The target was the CinA C-terminal domain-containing protein from Corynebacterium.

Target sequence: MTFTESDLVALLTERRETVALCESLTAGLASATIASVPGASAVLRGGLITYATEVKSHFLDKPVSEIERVGVVSGETAVDMARAAAAETGADWGLGLTGVAGPDKQEGKEPGTVFLGIYSAGRIAQSFCLRDLGTERNQIRKATVGVAIAQLGAIIKKFPTSGEQISSKER

Starting minibinder sequence: DPNSTLSYDELRALARQLAASEDVEFDDEEVEEISTESGVPAIVDEERNIMAVAKGNVVWFFSADDGEFELMKEIYLDLAD

A model of the two together, with the target as the first chain:
């Protein structure tokens, strides 16, 4: 993987866009990785750590029973998490991360089962299933962060910038 | 391996699993086999607006309303390419 957190901060800075995260299994590691880049404060709006299902219920504004019905580890939940991050912070992009770090299964799903959600109002609300993240708990968590950053960058590049559009109108 | 892919049979199996978990109707016999420009296998059901393709660490499994399906299909095939 060649796209890094430094590349993401540069991309968002050039576009005058922001990102927020809602993290479960990575528990802030993705946010911290982005924050490690000088200049991140211009683009990183903040994040949520929704580790417990009832904390997801609070921020996603969904009953625990509904989250459990669709799966705490699922594409739908990952997109809901991304949407919540964007809504709570006013960020242009939301990134949701939910999955099984292990060593125990969760919802019958194996360690390394991870969904990434990407949300931006008027542009995208999609989930992605990740694979080949490794077998050890922290390997899975770290690999998730790397893949999520690269995938977010690739997706952002497929859409015109909101900052570019705003700049044109303000001339 | 950032260039690893899934065969058509592996994609069908994975799509069936993901569709079941998302309560999406999946009919393996209605699926068309296609590829990206560089030859990465993908599967599509145009009538149900479902697709799947994989490269490296990412699986793009996608079910969408009619208006968004063609745009997202184009994006995902390009990303997997």

All structures and binding outcomes described here were computed by a model, and none was measured.

## Round 1

The binder mutations S21A and E22F in helix 1, with N57D in the loop before strand 4, ranked far lower than the starting design, which remained the template. N57 had hydrogen-bonded to the backbone of target R131 and D132 and rested against V147, while the helix positions had made little contact. The variant could not be placed reliably. Repulsion between the new aspartate and target D132 was one possible cause.

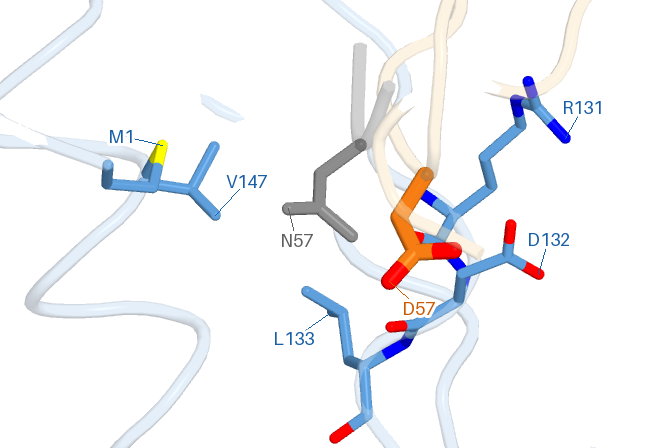
N57D overlaid on the template's pose near target R131, D132 and V147, with the old side chain gray, the new one orange and target residues blue. Each close-up shows one of several predicted models, with close polar atoms joined by dashes; only those that persist from model to model count as bonds in the text.

## Round 2

Together, the loop mutations S4E, T5P and N57Q were predicted to be neutral and were not kept. Glutamine, another uncharged amide, preserved backbone bonds to target R131 and D132 and the contact with V147. Position 5 stayed off the interface. Hydrogen bonds from binder S4 to target R131 and from binder Y76 to target Q126 disappeared, suggesting that neither was essential.

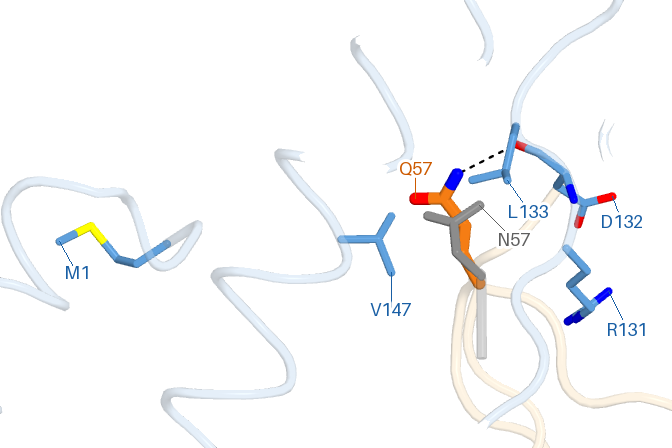
N57Q beside target R131, D132 and V147.

## Round 3

Predicted affinity decreased sharply with D23E in a loop and I75G in helix 2, and the template stood. D23 had only grazed target R69, whereas I75 had lain against target K158 and F159. No dependable binding mode emerged. Glycine removes a hydrophobic side chain and tends to destabilize helices, making I75G the likelier, though unproven, cause.

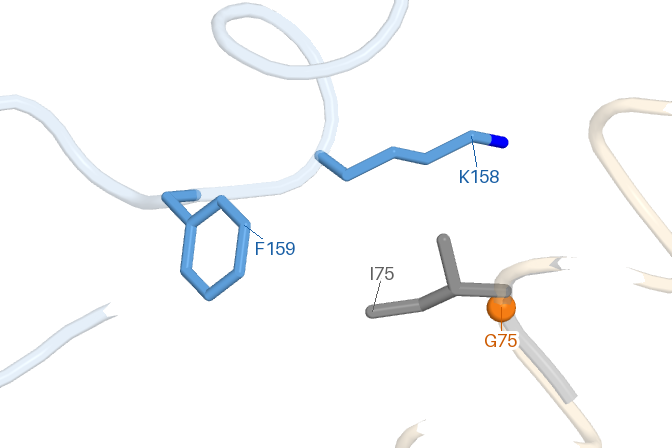
I75G overlaid on the template's pose near target K158 and F159.

## Round 4

F62H and S63A, both in strand 4, outperformed the template in silico and were carried forward. F62 had leaned on target Q126, which the histidine only brushed. Position 63 made no lasting contact in either form, and binder V58 lost contact with target F128. These changes did not explain the gain, and neither mutation was tested alone.

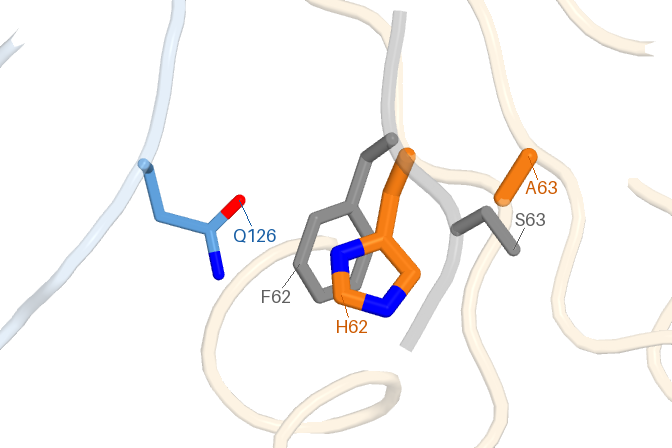
F62H and S63A with target Q126.

## Round 5

The helix 2 mutations L71P, I75V and L79F were predicted to weaken binding greatly and were discarded. Valine lost the hold that I75 had on target K158 and F159, while F79 kept target K158 and traded A154 for I155. Position 71 had no stable contact before or after, but proline may have distorted the helix.

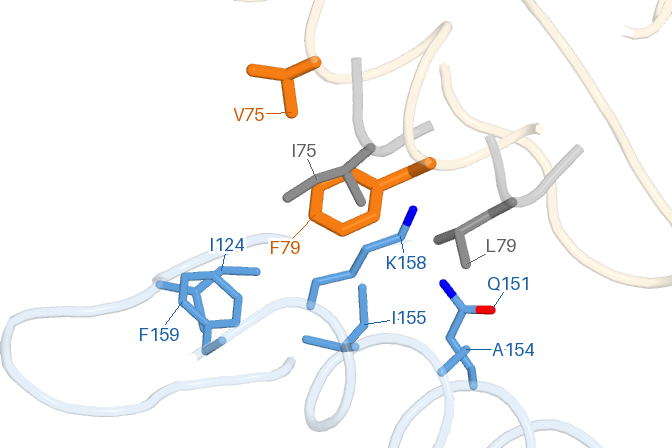
L79F and I75V near target A154, I155, K158 and F159.

## Round 6

With V58H and W60Q in strand 4, the design ranked far lower, leaving the template unchanged. Both original residues had touched target Q151, and W60 had also covered target F128. The variant had no reliable placement, plausibly because two polar replacements were poor partners for a surface built around an aromatic ring.

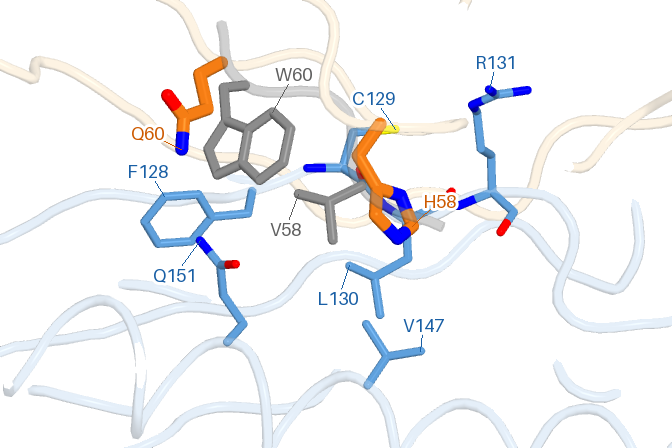
V58H and W60Q overlaid on the template's pose near target F128 and Q151.

## Round 7

Y76A in helix 2 was predicted to strengthen binding and joined the template. The tyrosine had sat against target F128, whereas alanine made no persistent contact. Binder V58 regained F128 and binder W60 reached target Q126 and I155, although binder M72 lost Q126. Removing the bulky ring apparently let the strand settle more closely against the target.

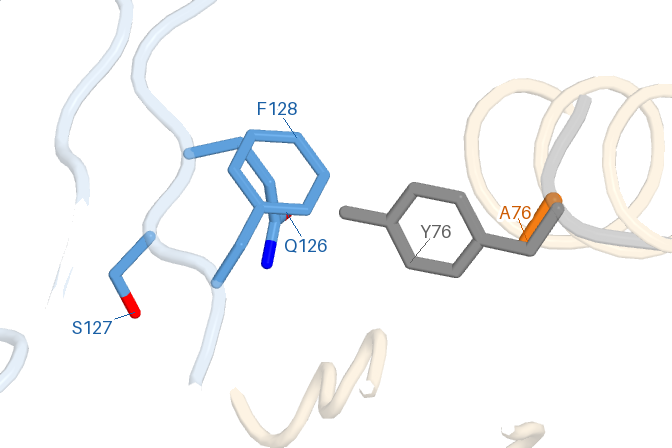
Y76A beside target Q126, S127 and F128.

## Round 8

Q17E in helix 1 left predicted affinity essentially unchanged and was not adopted. Neither residue engaged the target steadily, so the added charge probably lay too far away to matter.

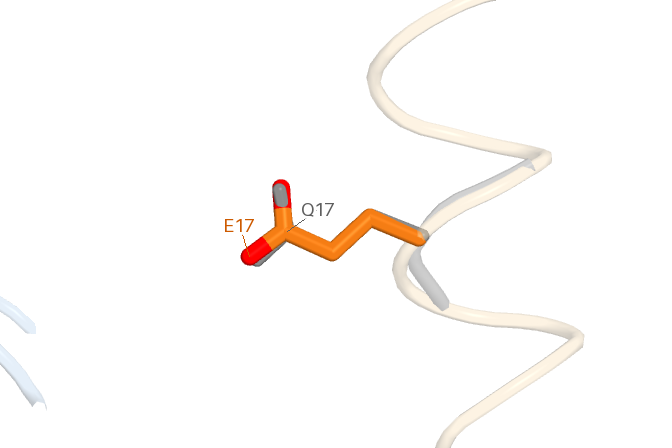
Q17E, with no target residue close enough to be drawn.

## Round 9

Pairing T5D in the N-terminal loop with M72F in helix 2 was predicted to be strongly deleterious, and both were dropped. Position 5 lost a glancing contact with target R131. M72 had nestled against target I124, but phenylalanine met Q126 instead, and binder W60 lost its own contact with Q126. A rigid ring may have fitted poorly where flexible methionine could adapt, although T5D could also have contributed.

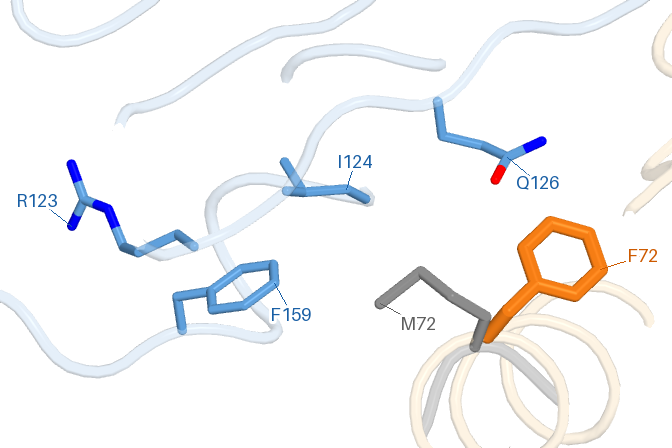
M72F near target I124, Q126 and F159.

## Round 10

The loop mutations D1N and N57P, combined with A76L in helix 2, underperformed badly in silico, so the template stayed. Position 1 remained off the interface. P57 kept a backbone bond with target R131 and contact with V147, but lost the bond to D132. L76 moved onto target F128, while binder W60 lost target I155 and binder F61 and H62 lost hydrogen bonds to target Q126. This round alone could not apportion the loss.

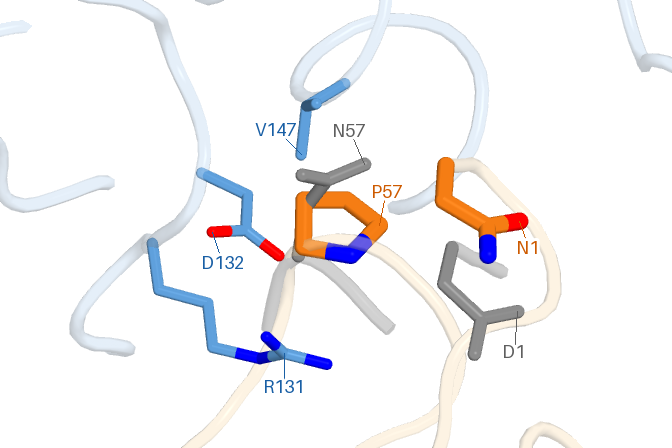
N57P and D1N, with target R131, D132 and V147.

## Round 11

A76L on its own ranked far lower and was rejected. Leucine again contacted target F128, and binder W60 lost target Q126 and I155, the contacts it had gained with alanine at 76. Taken with the tyrosine result, this suggested that bulk here obstructed the strand's packing. A76L could also have accounted for the previous round's decline.

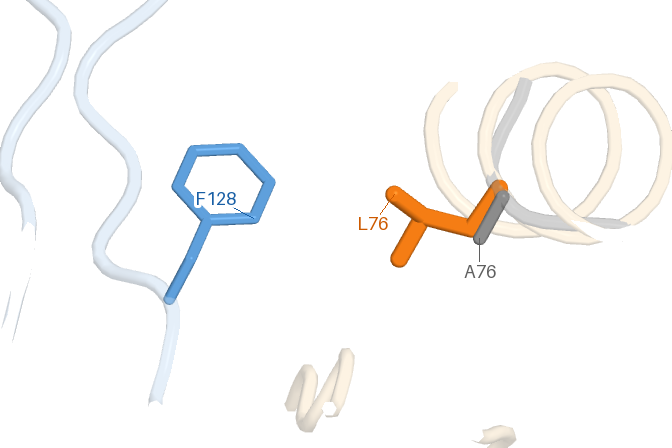
A76L beside target F128.

## Round 12

Predicted affinity decreased steeply with I75F in helix 2, which was not retained. The ring kept target K158 and F159 and added I124 and I155, but binder M72 lost its place on I124. The larger side chain seemed to crowd out a neighbor, so touching more of the target did not amount to a better fit.

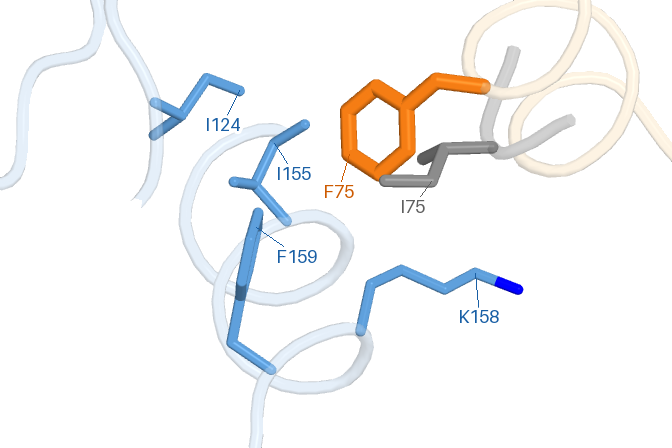
I75F among target I124, I155, K158 and F159.

## Round 13

S4E in the N-terminal loop, L18K in helix 1 and V59Y in strand 4 were predicted to weaken binding severely, and none was kept. S4 had hydrogen-bonded to target R131, L18 had rested on target F115, and V59 had joined target C129 through both backbone and side chain. The variant gave no trustworthy complex. Since S4E had been tolerated in round 2, the charge at 18 or the bulk at 59 was more suspect.

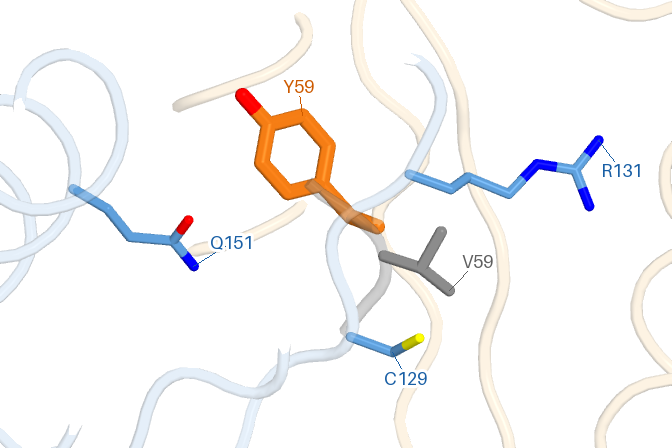
V59Y near target C129, R131 and Q151.

## Round 14

The loop mutation N57G and the strand mutation V59L ranked far below the template and were set aside. Glycine only skimmed target R131 and D132, and leucine met target F128 without the backbone bond to C129. The binder shifted, with its L18 moving from target F115 to C129 and R131. Losing both backbone links probably loosened the pairing between binder and target strands.

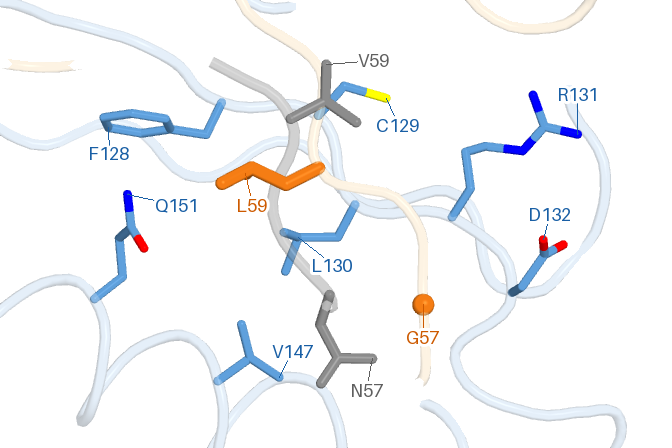
N57G and V59L near target F128, C129, R131 and D132.

## Round 15

D1N and N57P in the loops, with S21D in helix 1, were predicted to be beneficial and entered the template. N1 made no stable contact, D21 lightly touched target K109, and P57 gave up asparagine's hydrogen bonds to sit against the hydrophobic target residues L133 and V147.

The binder shifted, and its strand pairing slid by one residue, so that V58 now formed the backbone bond with target R131. Binder S4 and L6 released R131 as L14 took it up, L18 moved from target F115 to C129, and E22 bonded to the backbone of target G75. The gain may have come from this rearrangement, but no single mutation could be credited.

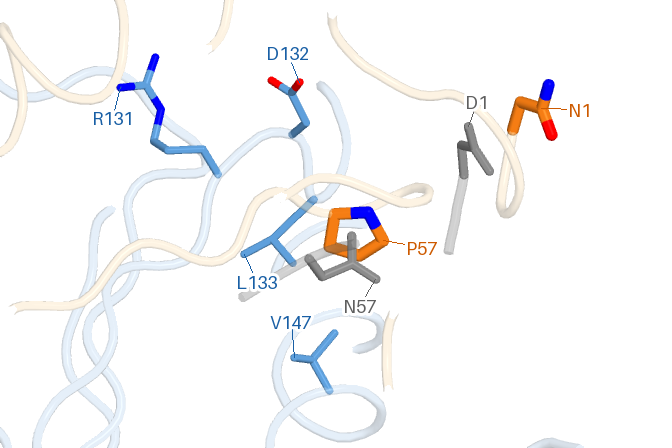
N57P and D1N, with target R131, D132, L133 and V147.

## Round 16

At the junction of loop and strand 4, P57L and V58I underperformed by a wide margin in silico and were discarded. Leucine kept target V147 but lost L133. Isoleucine still touched target R131 but lost both the backbone bond to it and the contact with D132. The binder moved, its E22, F61 and M72 parting from target F115, F128 and I155, respectively. The junction appeared to accommodate these larger side chains poorly.

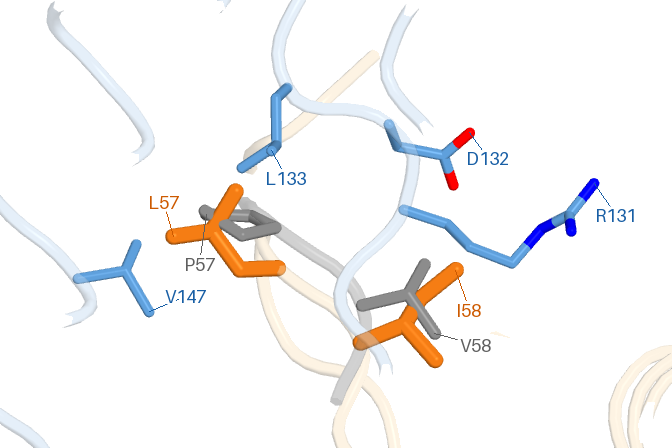
P57L and V58I near target R131, D132, L133 and V147.

## Round 17

Predicted affinity decreased with P57V in the loop and L71Y in helix 2, and the template held. Valine retained target L133 but lost V147, and binder V59 left target F128. In the template's shifted pose, L71 had lain against target K158 and F159, which tyrosine failed to engage. Lost nonpolar packing at either position could have explained the decline.

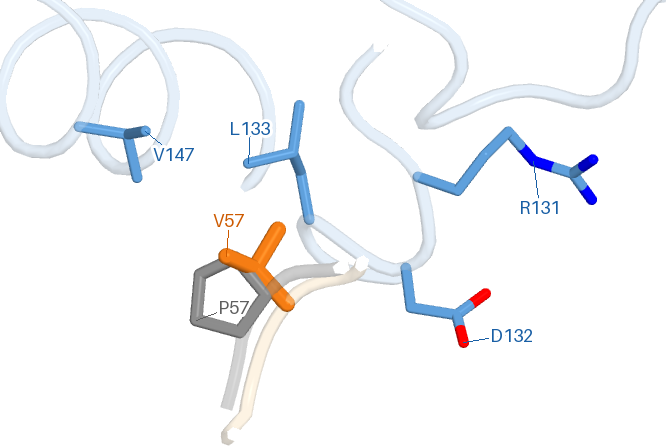
P57V near target L133 and V147.

## The final design and what the predictions favored

The best design came from round 15. It carried D1N, S21D, N57P, F62H, S63A and Y76A, and ranked far higher than the start.

Final sequence: NPNSTLSYDELRALARQLAADEDVEFDDEEVEEISTESGVPAIVDEERNIMAVAKGPVVWFHAADDGEFELMKEIALDLAD

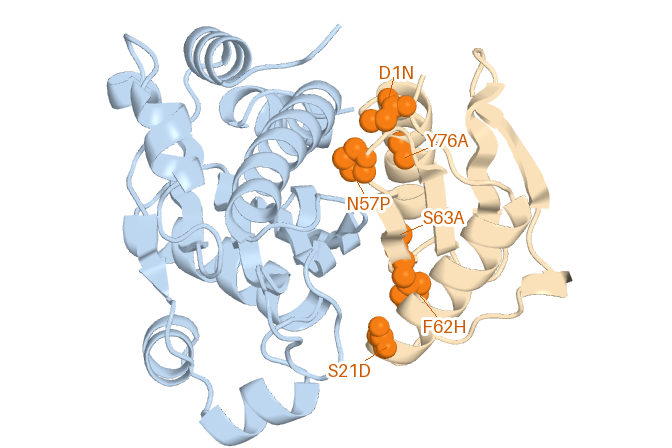
The final complex, with the target pale blue, the binder pale orange and side chains that differ from the start as orange spheres.

The predictions favored a binder strand paired with the target's strand, with backbone bonds from binder V58 and W60 to target R131 and C129, and hydrophobic V59 and F61 over target F128. Just before this strand, proline at 57 bridged target L133 and V147, whereas leucine and valine, each tried alongside another mutation, reached only one. Helix 1 supported the pairing through L14 on target R131, L18 on C129, and E22 on F115 and the backbone of G75.

In helix 2, the models favored nonaromatic hydrophobic side chains at 71, 72, 75 and 79, spread over target I124, F128, A154, I155, K158 and F159, with acidic E74 forming a salt bridge to target K158. The clearest preferences, established by single mutations before the pose shifted, were alanine over tyrosine or leucine at 76 and isoleucine over phenylalanine at 75. Combined mutations argued more tentatively against glycine, proline or new aromatic rings in helix 2, polar residues at 58 and 60, larger residues at 59, and charge at 18 or 57.